A leucine on one of the target's helices, set between two lysines a turn away on either side, offered a greasy foothold in charged surroundings. The target was a DUF721 domain-containing protein from Cytophaga, and the binder was a nanobody. All the structures and binding effects described here came from computation, with nothing measured.

Target sequence: MYNKPERDFKRKKDSLSIGDAIENWMDQLRVRGKYKETYIIQNWEKIMGTPIAKRTTNLYIRNKKLYIHLSSAPLKHELNQSKHKVVELLNKASGDKVLEDVIFL

Starting nanobody, numbered sequentially rather than by an antibody scheme: QVQLVESGGGLVQAGGSLRLSCAASGRTFSVEVMGWFRQAPGKEREIVGAIRRDGSPPYYADSVRGRVTISRDYAQNTVYLQMNSLKPEDTAVYYCAASIFSSDFGIRDSSMYLYWGQGTQVTVSS

Co-folded model of the target and the binder:
């Protein structure tokens, strides 16, 4: 028999059970991270307000950076001066440290 | 690039009234919310109230509700905090703050405010 059923099965089950728990935790963290990123994008107007949302022409996250395309140069300049506060606000709104930076385009 | 200057602080007896002013200058066209915060000795900075550019009713913290009024002078780009029935626990440094974010989210959160004044001391004696 390829596997000694009782010993190999028990050790395999214990190892797979522990590995399954670790993988489940990692999957939960990955899903939570993606949910939080989606939350920021779907709630953009609620978090940042209507004036900014109306001037936002594109919005996406790549490598924990939020890329924000704005149709107003004065607004872009002002937000860029306060990038750290924008990152802090967005992470607070999502309830997690989702973003490392924001890029205004 | 918004400058905020508070004035009107001072010493007042309990039960009295005081009017604080916050004059805004610079690139104020993007300012959507003006807020008043206070910090008493040994305590965290806390919201007193806020007023939006869009004309919606001002927000007031429960600790001051009914005793304060926030108003705005568009011509002078100035926001006022009228405080009545003052109590010793109102003793604090009062800060004016401004935000470009106009949502209800975080209006009470000081981290939402991008520009801050230097603060003005209000001392209420018994």
């Amino acid at each position: 028999m390829y596997n000694k059923p009782e010993r190999d099965f028990k050790r395999k089950k214990d190892s797979l059970s522990i590995g399954d728990a670790i993988e489940n935790w990692m999957d939960q963290l990955r899903v939570r991270g993606k949910y939080k990123e989606t939350y920021i994008i779907q709630n953009w107007e609620k978090i940042m307000g209507t004036p900014i949302a109306k001037r936002t022409t594109n919005l996406y996250i790549r490598n924990k950076k939020l890329y924000i395309h704005l149709s107003s140069a004065p607004l872009k300049h002002e937000l860029n001066q306060s990038k750290h506060k924008v990152v802090e606000l967005l992470n607070k709104a999502s309830g997690d440290k989702v973003l490392e930076d924001v890029i205004f385009l | 690039q918004v400058q905020l200057v508070e004035s009107g602080g001072g010493l007042v007896q309990a039960g009295g009234s005081l009017r604080l002013s916050c004059a805004a200058s610079g690139r104020t066209f993007s300012v959507e919310v003006m807020g008043w915060f206070r910090q008493a000795p040994g305590k965290e900075r806390e919201i007193v109230g806020a007023i939006r550019r869009d004309g919606s009713p001002p927000y007031y913290a429960d600790s001051v509700r009914g005793r304060v009024t926030i108003s705005r002078d568009y011509a002078q780009n100035t926001v006022y905090l009228q405080m009545n029935s003052l109590k010793p626990e109102d003793t604090a440094v009062y800060y004016c703050a401004a935000s470009i974010f106009s949502s209800d989210f975080g209006i009470r959160d000081s981290s939402m405010y991008l520009y801050w004044g230097q603060g003005t001391q209000v001392t209420v004696s018994s």

That leucine was the target's Leu89. The nanobody's CDR3 loop covered it with Phe101 and Met112 and reached across the neighbouring helices, while CDR1 touched the target's Pro51, Pro74 and Glu78. Each step made substitutions in the current lead, initially this starting nanobody, and was compared with it.

The first step made p.Ser103Ile and p.Phe105Ile, and recognition of the target was predicted to deteriorate. The binder's Ser103 had hydrogen-bonded to the backbone of target Lys46 and Ile47, while its Phe105 rested on target Ile47 and Ala93. Isoleucine has neither a hydroxyl nor a flat ring, so either change could have hurt. The variant had no reliable pose from which to read new contacts.

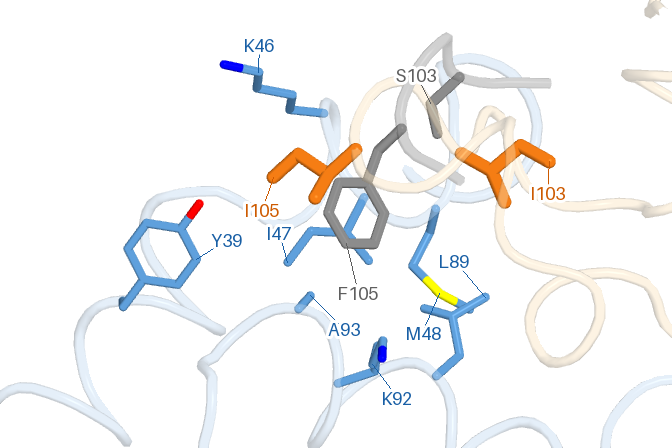
The sites of p.Ser103Ile and p.Phe105Ile near target Lys46, Ile47 and Ala93, with old side chains gray, new ones orange and target residues blue. These views use one predicted model apiece and draw its polar contacts as dashes; the discussion ignores those that don't recur across predictions.

Following p.Ser102His, p.Ser103Ile and p.Tyr113Gly, the modelled complex was less stable. The binder's Ser102 had only brushed the target from Met48 to Pro51, and its Tyr113 had grazed target Lys85. The clearest casualty was again the hydroxyl at 103, although an uncertain pose left the cause open.

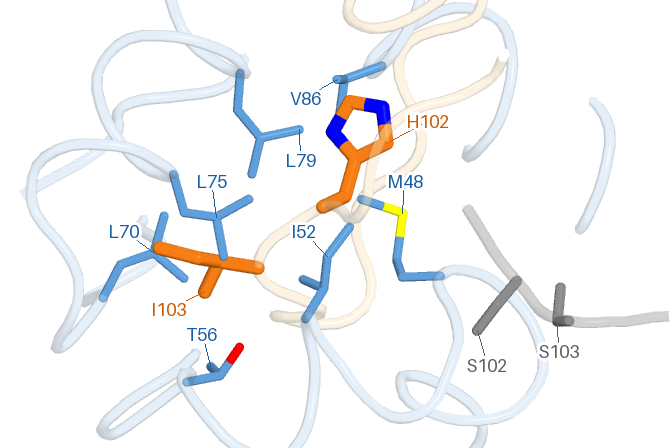
p.Ser102His and p.Ser103Ile overlaid on the earlier pose, near target Met48, Ile52 and Leu79.

Together, p.Phe101Tyr, p.Asp109Asn and p.Leu114Ser were a predicted loss for binding, with no dependable placement on the target. The binder's Phe101 had nestled among target Met48, Ile52, Leu79, Val86 and Leu89, an oily pocket that would probably suit a hydroxyl poorly. Asparagine also removed the charge behind a salt bridge to target Lys92, and serine shortened a side chain that had leaned on target Ser82 and Lys85.

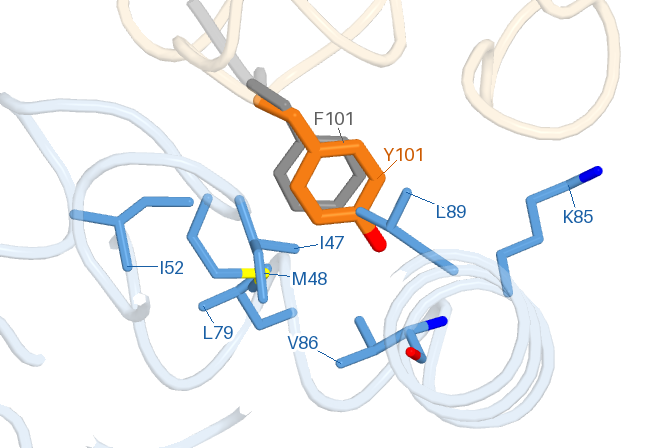
p.Phe101Tyr overlaid on the earlier pose, among target Met48, Ile52, Leu79, Val86 and Leu89.

Here was the deal with p.Phe105Tyr plus p.Tyr113Asp: the variant was expected to bind worse. One substitution added a polar group to the ring lying on target Ile47 and Ala93, and the other put an acid near target Lys85. Opposite charges might have attracted, but no convincing pose emerged.

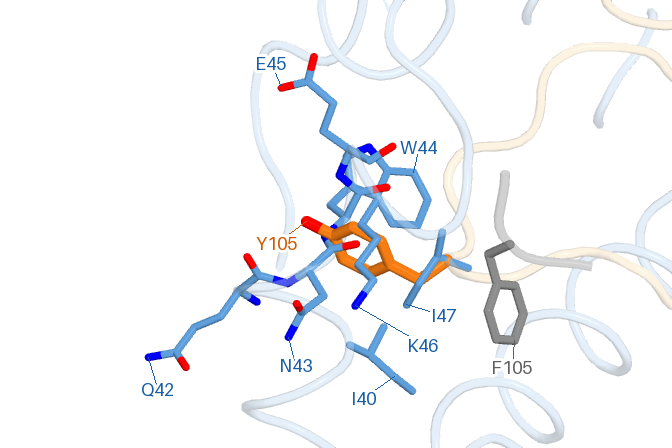
p.Phe105Tyr overlaid on the earlier pose, near target Asn43, Lys46 and Ile47.

With p.Phe101Leu and p.Leu114Ser on the binder, predicted affinity roughly matched the current lead. Leu101 kept only target Leu89 from the pocket that the ring had filled. However, the binder's Ser114 traded packing for a hydrogen bond to target Ser82, and its Ser103 gained contact with Leu89. Those additions may have offset the emptier pocket, but the variant was not carried forward.

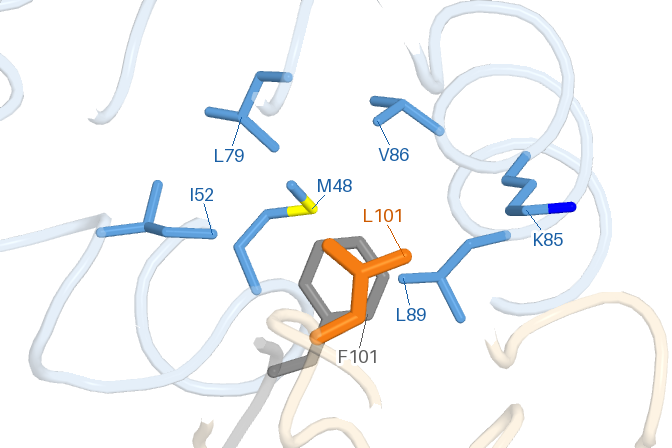
p.Phe101Leu beside target Met48, Ile52, Leu79, Val86 and Leu89.

When p.Ser102Arg and p.Tyr115Gly were made, predicted recognition declined and the pose became uncertain. Arginine put a long, charged chain where serine had skimmed the target's turn around Gly49. Glycine removed the side chain of the binder's Tyr115, which had hydrogen-bonded to target Glu78.

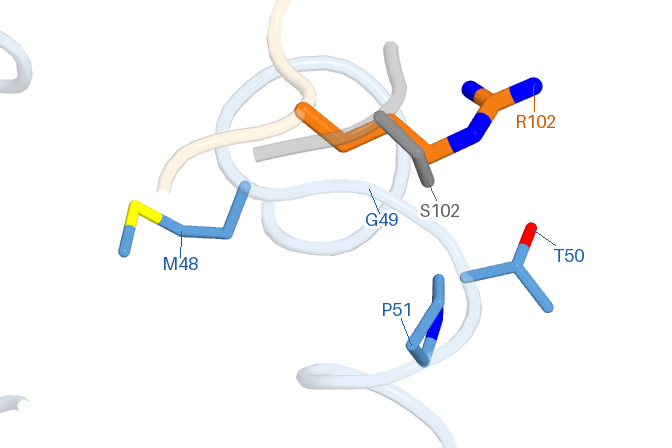
p.Ser102Arg beside target Met48, Gly49, Thr50 and Pro51.

After p.Ser30Lys and p.Ser103Leu, the computed complex was less stable. The binder's Ser30 had hydrogen-bonded to target Glu78, and lysine could in principle have paired with that acid. Leucine, meanwhile, could not replace the hydroxyl facing the target backbone. Without a trustworthy pose, their effects could not be separated.

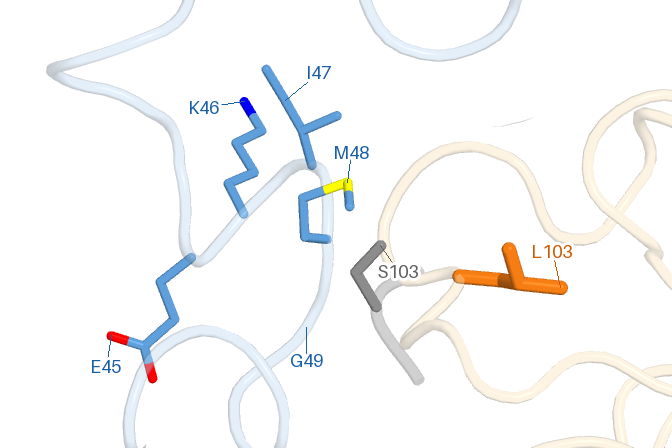
p.Ser103Leu overlaid on the earlier pose, beside target Lys46, Ile47 and Met48.

The pair p.Gly55Asp and p.Leu114Ile was a predicted gain for binding and became the current lead. Position 55, in the binder's CDR2, had no lasting target contact before or after. Ile114 still lay against target Lys85 but lost leucine's contact with Ser82, so the contacts did not explain the improvement. In this lead, the binder's Ser111 hydrogen-bonded to target Lys85 and Glu88.

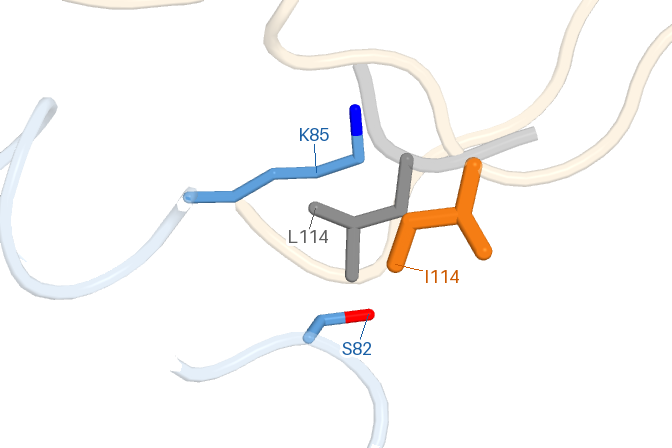
p.Leu114Ile beside target Ser82 and Lys85.

The story with p.Arg52Lys, p.Ser102Asp and p.Met112Arg was much weaker expected binding, with no settled pose. The binder's Arg52 had made no persistent target contact, and its Ser102 only a glancing one. Its Met112, though, had lain across target Glu88 and Leu89. Arginine might suit the glutamate, but a charge beside the leucine could have been costly.

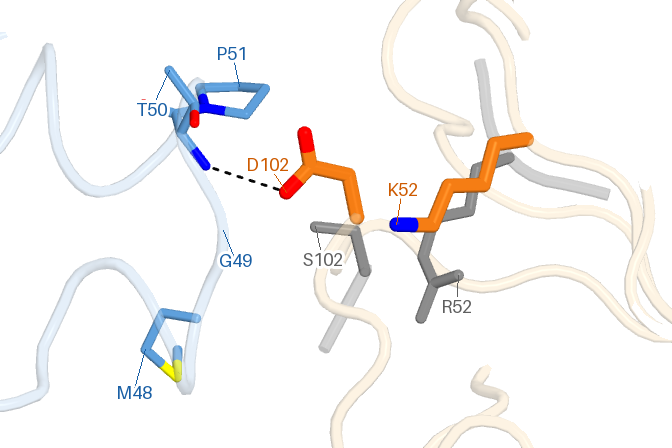
p.Ser102Asp and p.Arg52Lys, shown with target Met48 through Pro51.

For the variant carrying p.Ser103Ala, p.Ser111Arg and p.Ile114Val, computed affinity fell far below the current lead. It gave up the hydroxyls of both binder serines, which had bonded to the target's Ile47 backbone and Glu88, and trimmed the side chain against target Lys85. No clear pose remained. Alanine is small, so crowding at 103 was an unlikely explanation here.

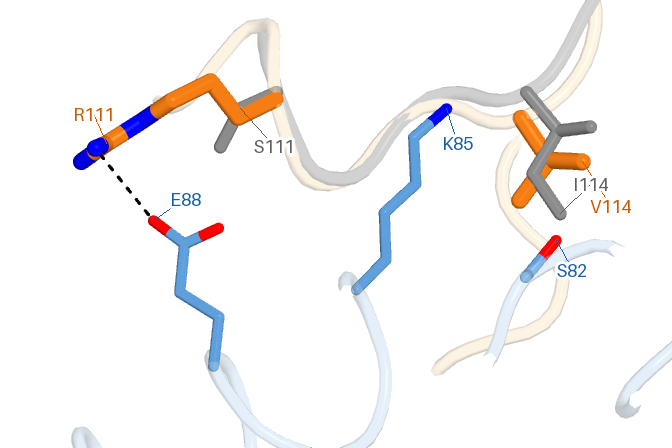
p.Ser111Arg and p.Ile114Val beside target Ser82, Lys85 and Glu88.

Once p.Glu32Asp and p.Tyr113Glu were introduced, recognition was predicted to deteriorate sharply. The binder's Glu32 had rested against target Pro51, which the shorter aspartate might not reach. An acid again replaced the tyrosine grazing target Lys85. The pose was unreliable, and such light contacts hardly explained so large a drop.

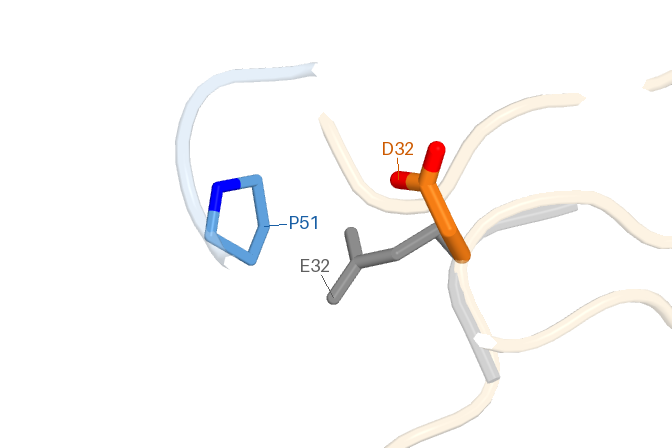
p.Glu32Asp overlaid on the earlier pose, beside target Pro51.

Following p.Ser102Glu, p.Phe105Thr and p.Ser111Glu, the modelled complex was far less stable and its geometry unresolved. Threonine offered little of the surface that the binder's Phe105 had spread over target Lys46, Ile47 and Ala93. Glutamate at 111 risked repelling target Glu88, previously a hydrogen-bond partner, while the one at 102 brought charge to the target's uncharged turn.

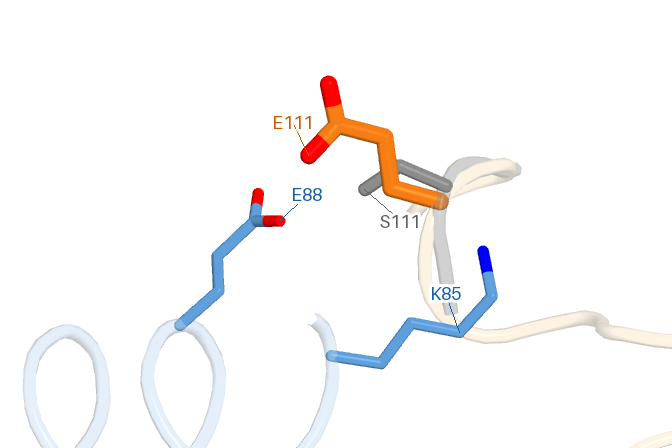
p.Ser111Glu overlaid on the earlier pose, beside target Lys85 and Glu88.

Combining p.Ser103Phe with p.Met112Gln was a large predicted loss for binding. A bulky ring replaced the serine bonded to the backbone of target Ile47, and a polar amide replaced the methionine covering target Leu89. Both seemed poor chemical matches, though the variant could not be placed well enough to tell.

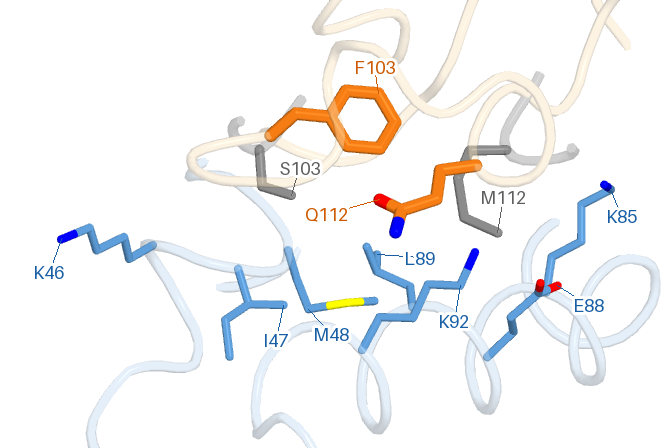
p.Ser103Phe and p.Met112Gln near target Ile47, Glu88 and Leu89.

As for p.Met112Ala with p.Ile114Leu, the variant was expected to bind worse. Ala112 lost target Glu88 and scarcely reached Leu89, while Leu114 touched both Ser82 and Lys85 on the target. Elsewhere, the binder's Ser103 regained its bond to the target's Lys46 backbone, but its Phe101 and Ser111 lost contacts with target Lys85. Uncovering Leu89 was a plausible cost.

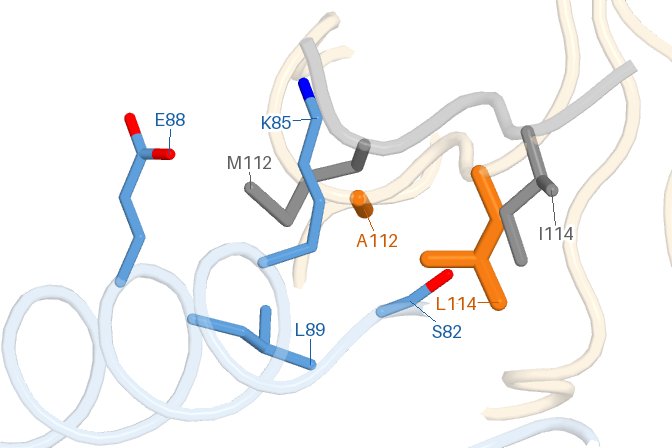
p.Met112Ala and p.Ile114Leu beside target Ser82, Lys85, Glu88 and Leu89.

With p.Gly106Ala, p.Ser110Glu and p.Ile114Leu on the binder, predicted affinity rose far above the current lead, and this variant took its place, retaining Asp55. Glycine at 106 had hardly reached target Leu89, whereas alanine's methyl group settled against it. Position 110 stayed clear of the target, and Leu114 met target Lys85 as isoleucine had. The extra hydrophobic contact was an appealing explanation, but no variant tested it alone.

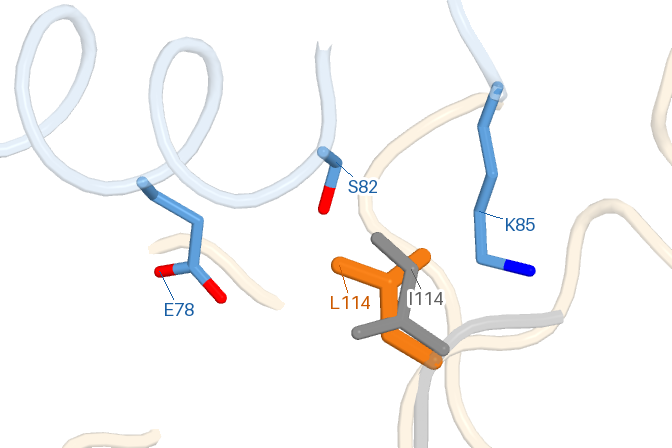
p.Ile114Leu beside target Glu78, Ser82 and Lys85.

When p.Phe29Glu, p.Ser103Leu and p.Phe105Gly were made, predicted recognition deteriorated greatly and no credible pose survived. The binder gave up one ring on target Pro74, another on target Lys46, Ile47 and Ala93, and the hydroxyl at 103. Several separate footholds had probably gone at once.

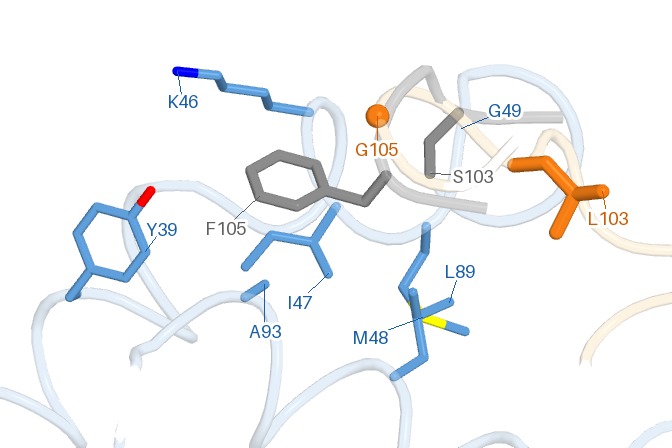
p.Phe105Gly and p.Ser103Leu overlaid on the earlier pose, near target Lys46, Ile47 and Ala93.

After p.Ser30Asp and p.Ser102Arg, the computed complex was much less stable. In this lead the binder's Ser30 rested against target Glu78, so aspartate risked putting like charges together. Arginine again brought bulk to the target's Gly49 turn. The doubtful pose could not distinguish these possibilities.

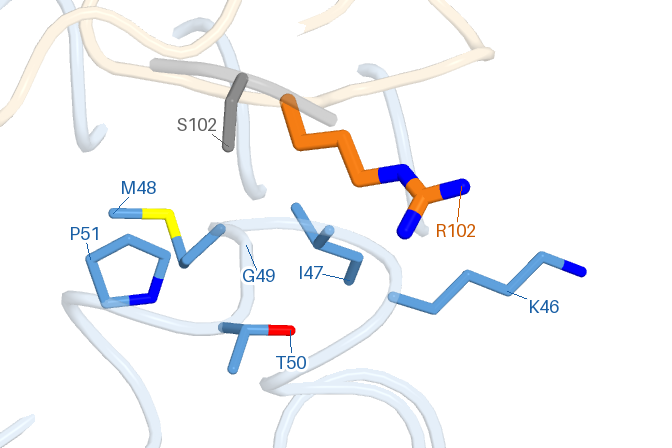
p.Ser102Arg beside the target stretch from Lys46 to Pro51.

The pair p.Phe105Asp and p.Tyr115Asp was a predicted loss for binding. Neither aspartate kept steady contact with the target, so the packing around target Ile47 and the tyrosine's bond to target Glu78 disappeared. The binder's Ala106 also left target Leu89. Its Arg27 formed a new salt bridge with Glu78, but that and other gains apparently fell short of compensating.

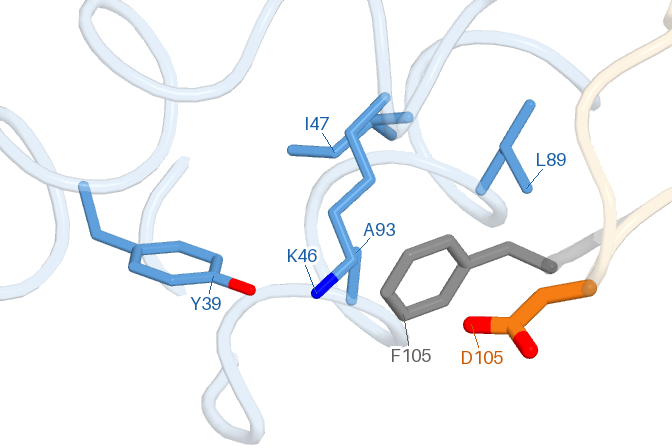
p.Phe105Asp near target Lys46, Ile47 and Ala93.

The deal with p.Ser102Gly, p.Asp104Ser and p.Met112Leu was far weaker expected binding. The binder's Gly102 gained a backbone-to-backbone hydrogen bond with target Met48, and position 104 remained out of contact. Leu112 kept target Lys85 and Leu89 but lost Glu88. The binder's Phe29, Phe101 and Ala106 also lost target Pro74, Lys85 and Leu89, respectively, suggesting a broader loosening that one new bond could not repay.

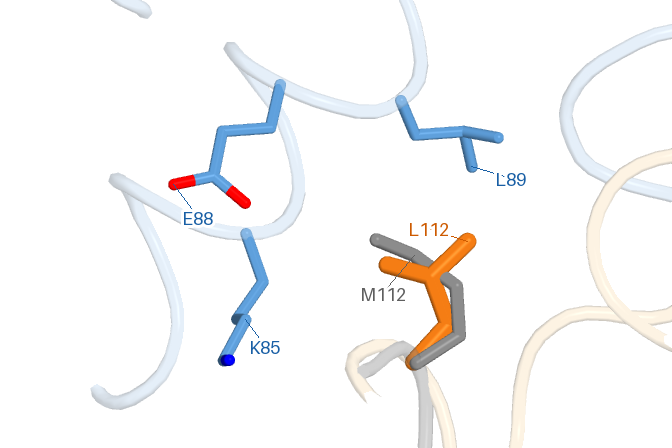
p.Met112Leu beside target Lys85, Glu88 and Leu89.

The best design overall carried p.Gly55Asp, p.Gly106Ala and p.Ser110Glu, with position 114 back at its original leucine. It was predicted to bind far better than the start, with a confidently modelled interface.

Final sequence: QVQLVESGGGLVQAGGSLRLSCAASGRTFSVEVMGWFRQAPGKEREIVGAIRRDDSPPYYADSVRGRVTISRDYAQNTVYLQMNSLKPEDTAVYYCAASIFSSDFAIRDESMYLYWGQGTQVTVSS

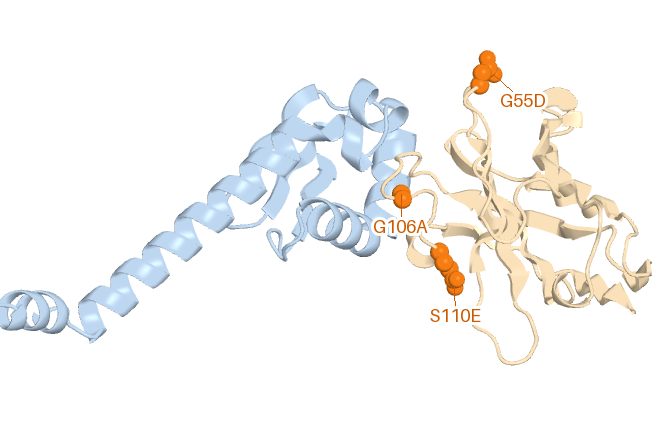
The final complex, with the target pale blue, the binder pale orange and side chains that differ from the start as orange spheres.

For this target, the predictions favored hydrophobic cover over Leu89 and its neighbouring pocket. On the binder, that meant Phe101 in the pocket, Ala106 and Met112 on the leucine, and Phe105 over the target's Ile47 and Ala93. Leucine at 101 was tolerated alongside serine at 114, a position that accepted several side chains. The binder's Ile100 lay on target Glu78 and Leu79, while its Phe29 and Glu32 met target Pro74 and Pro51.

Around that core, the predictions favored precise polar partners: binder Ser103 for the target's Ile47 backbone, Ser111 for Glu88, Tyr115 for Glu78 and Asp109 for Lys92. They disfavored variants that replaced Ser102, Ser103, Phe105 or Met112, or that put acids at binder positions 30, 111 or 115, facing the target's glutamates. Because substitutions always came in groups, these remained inferences about individual positions.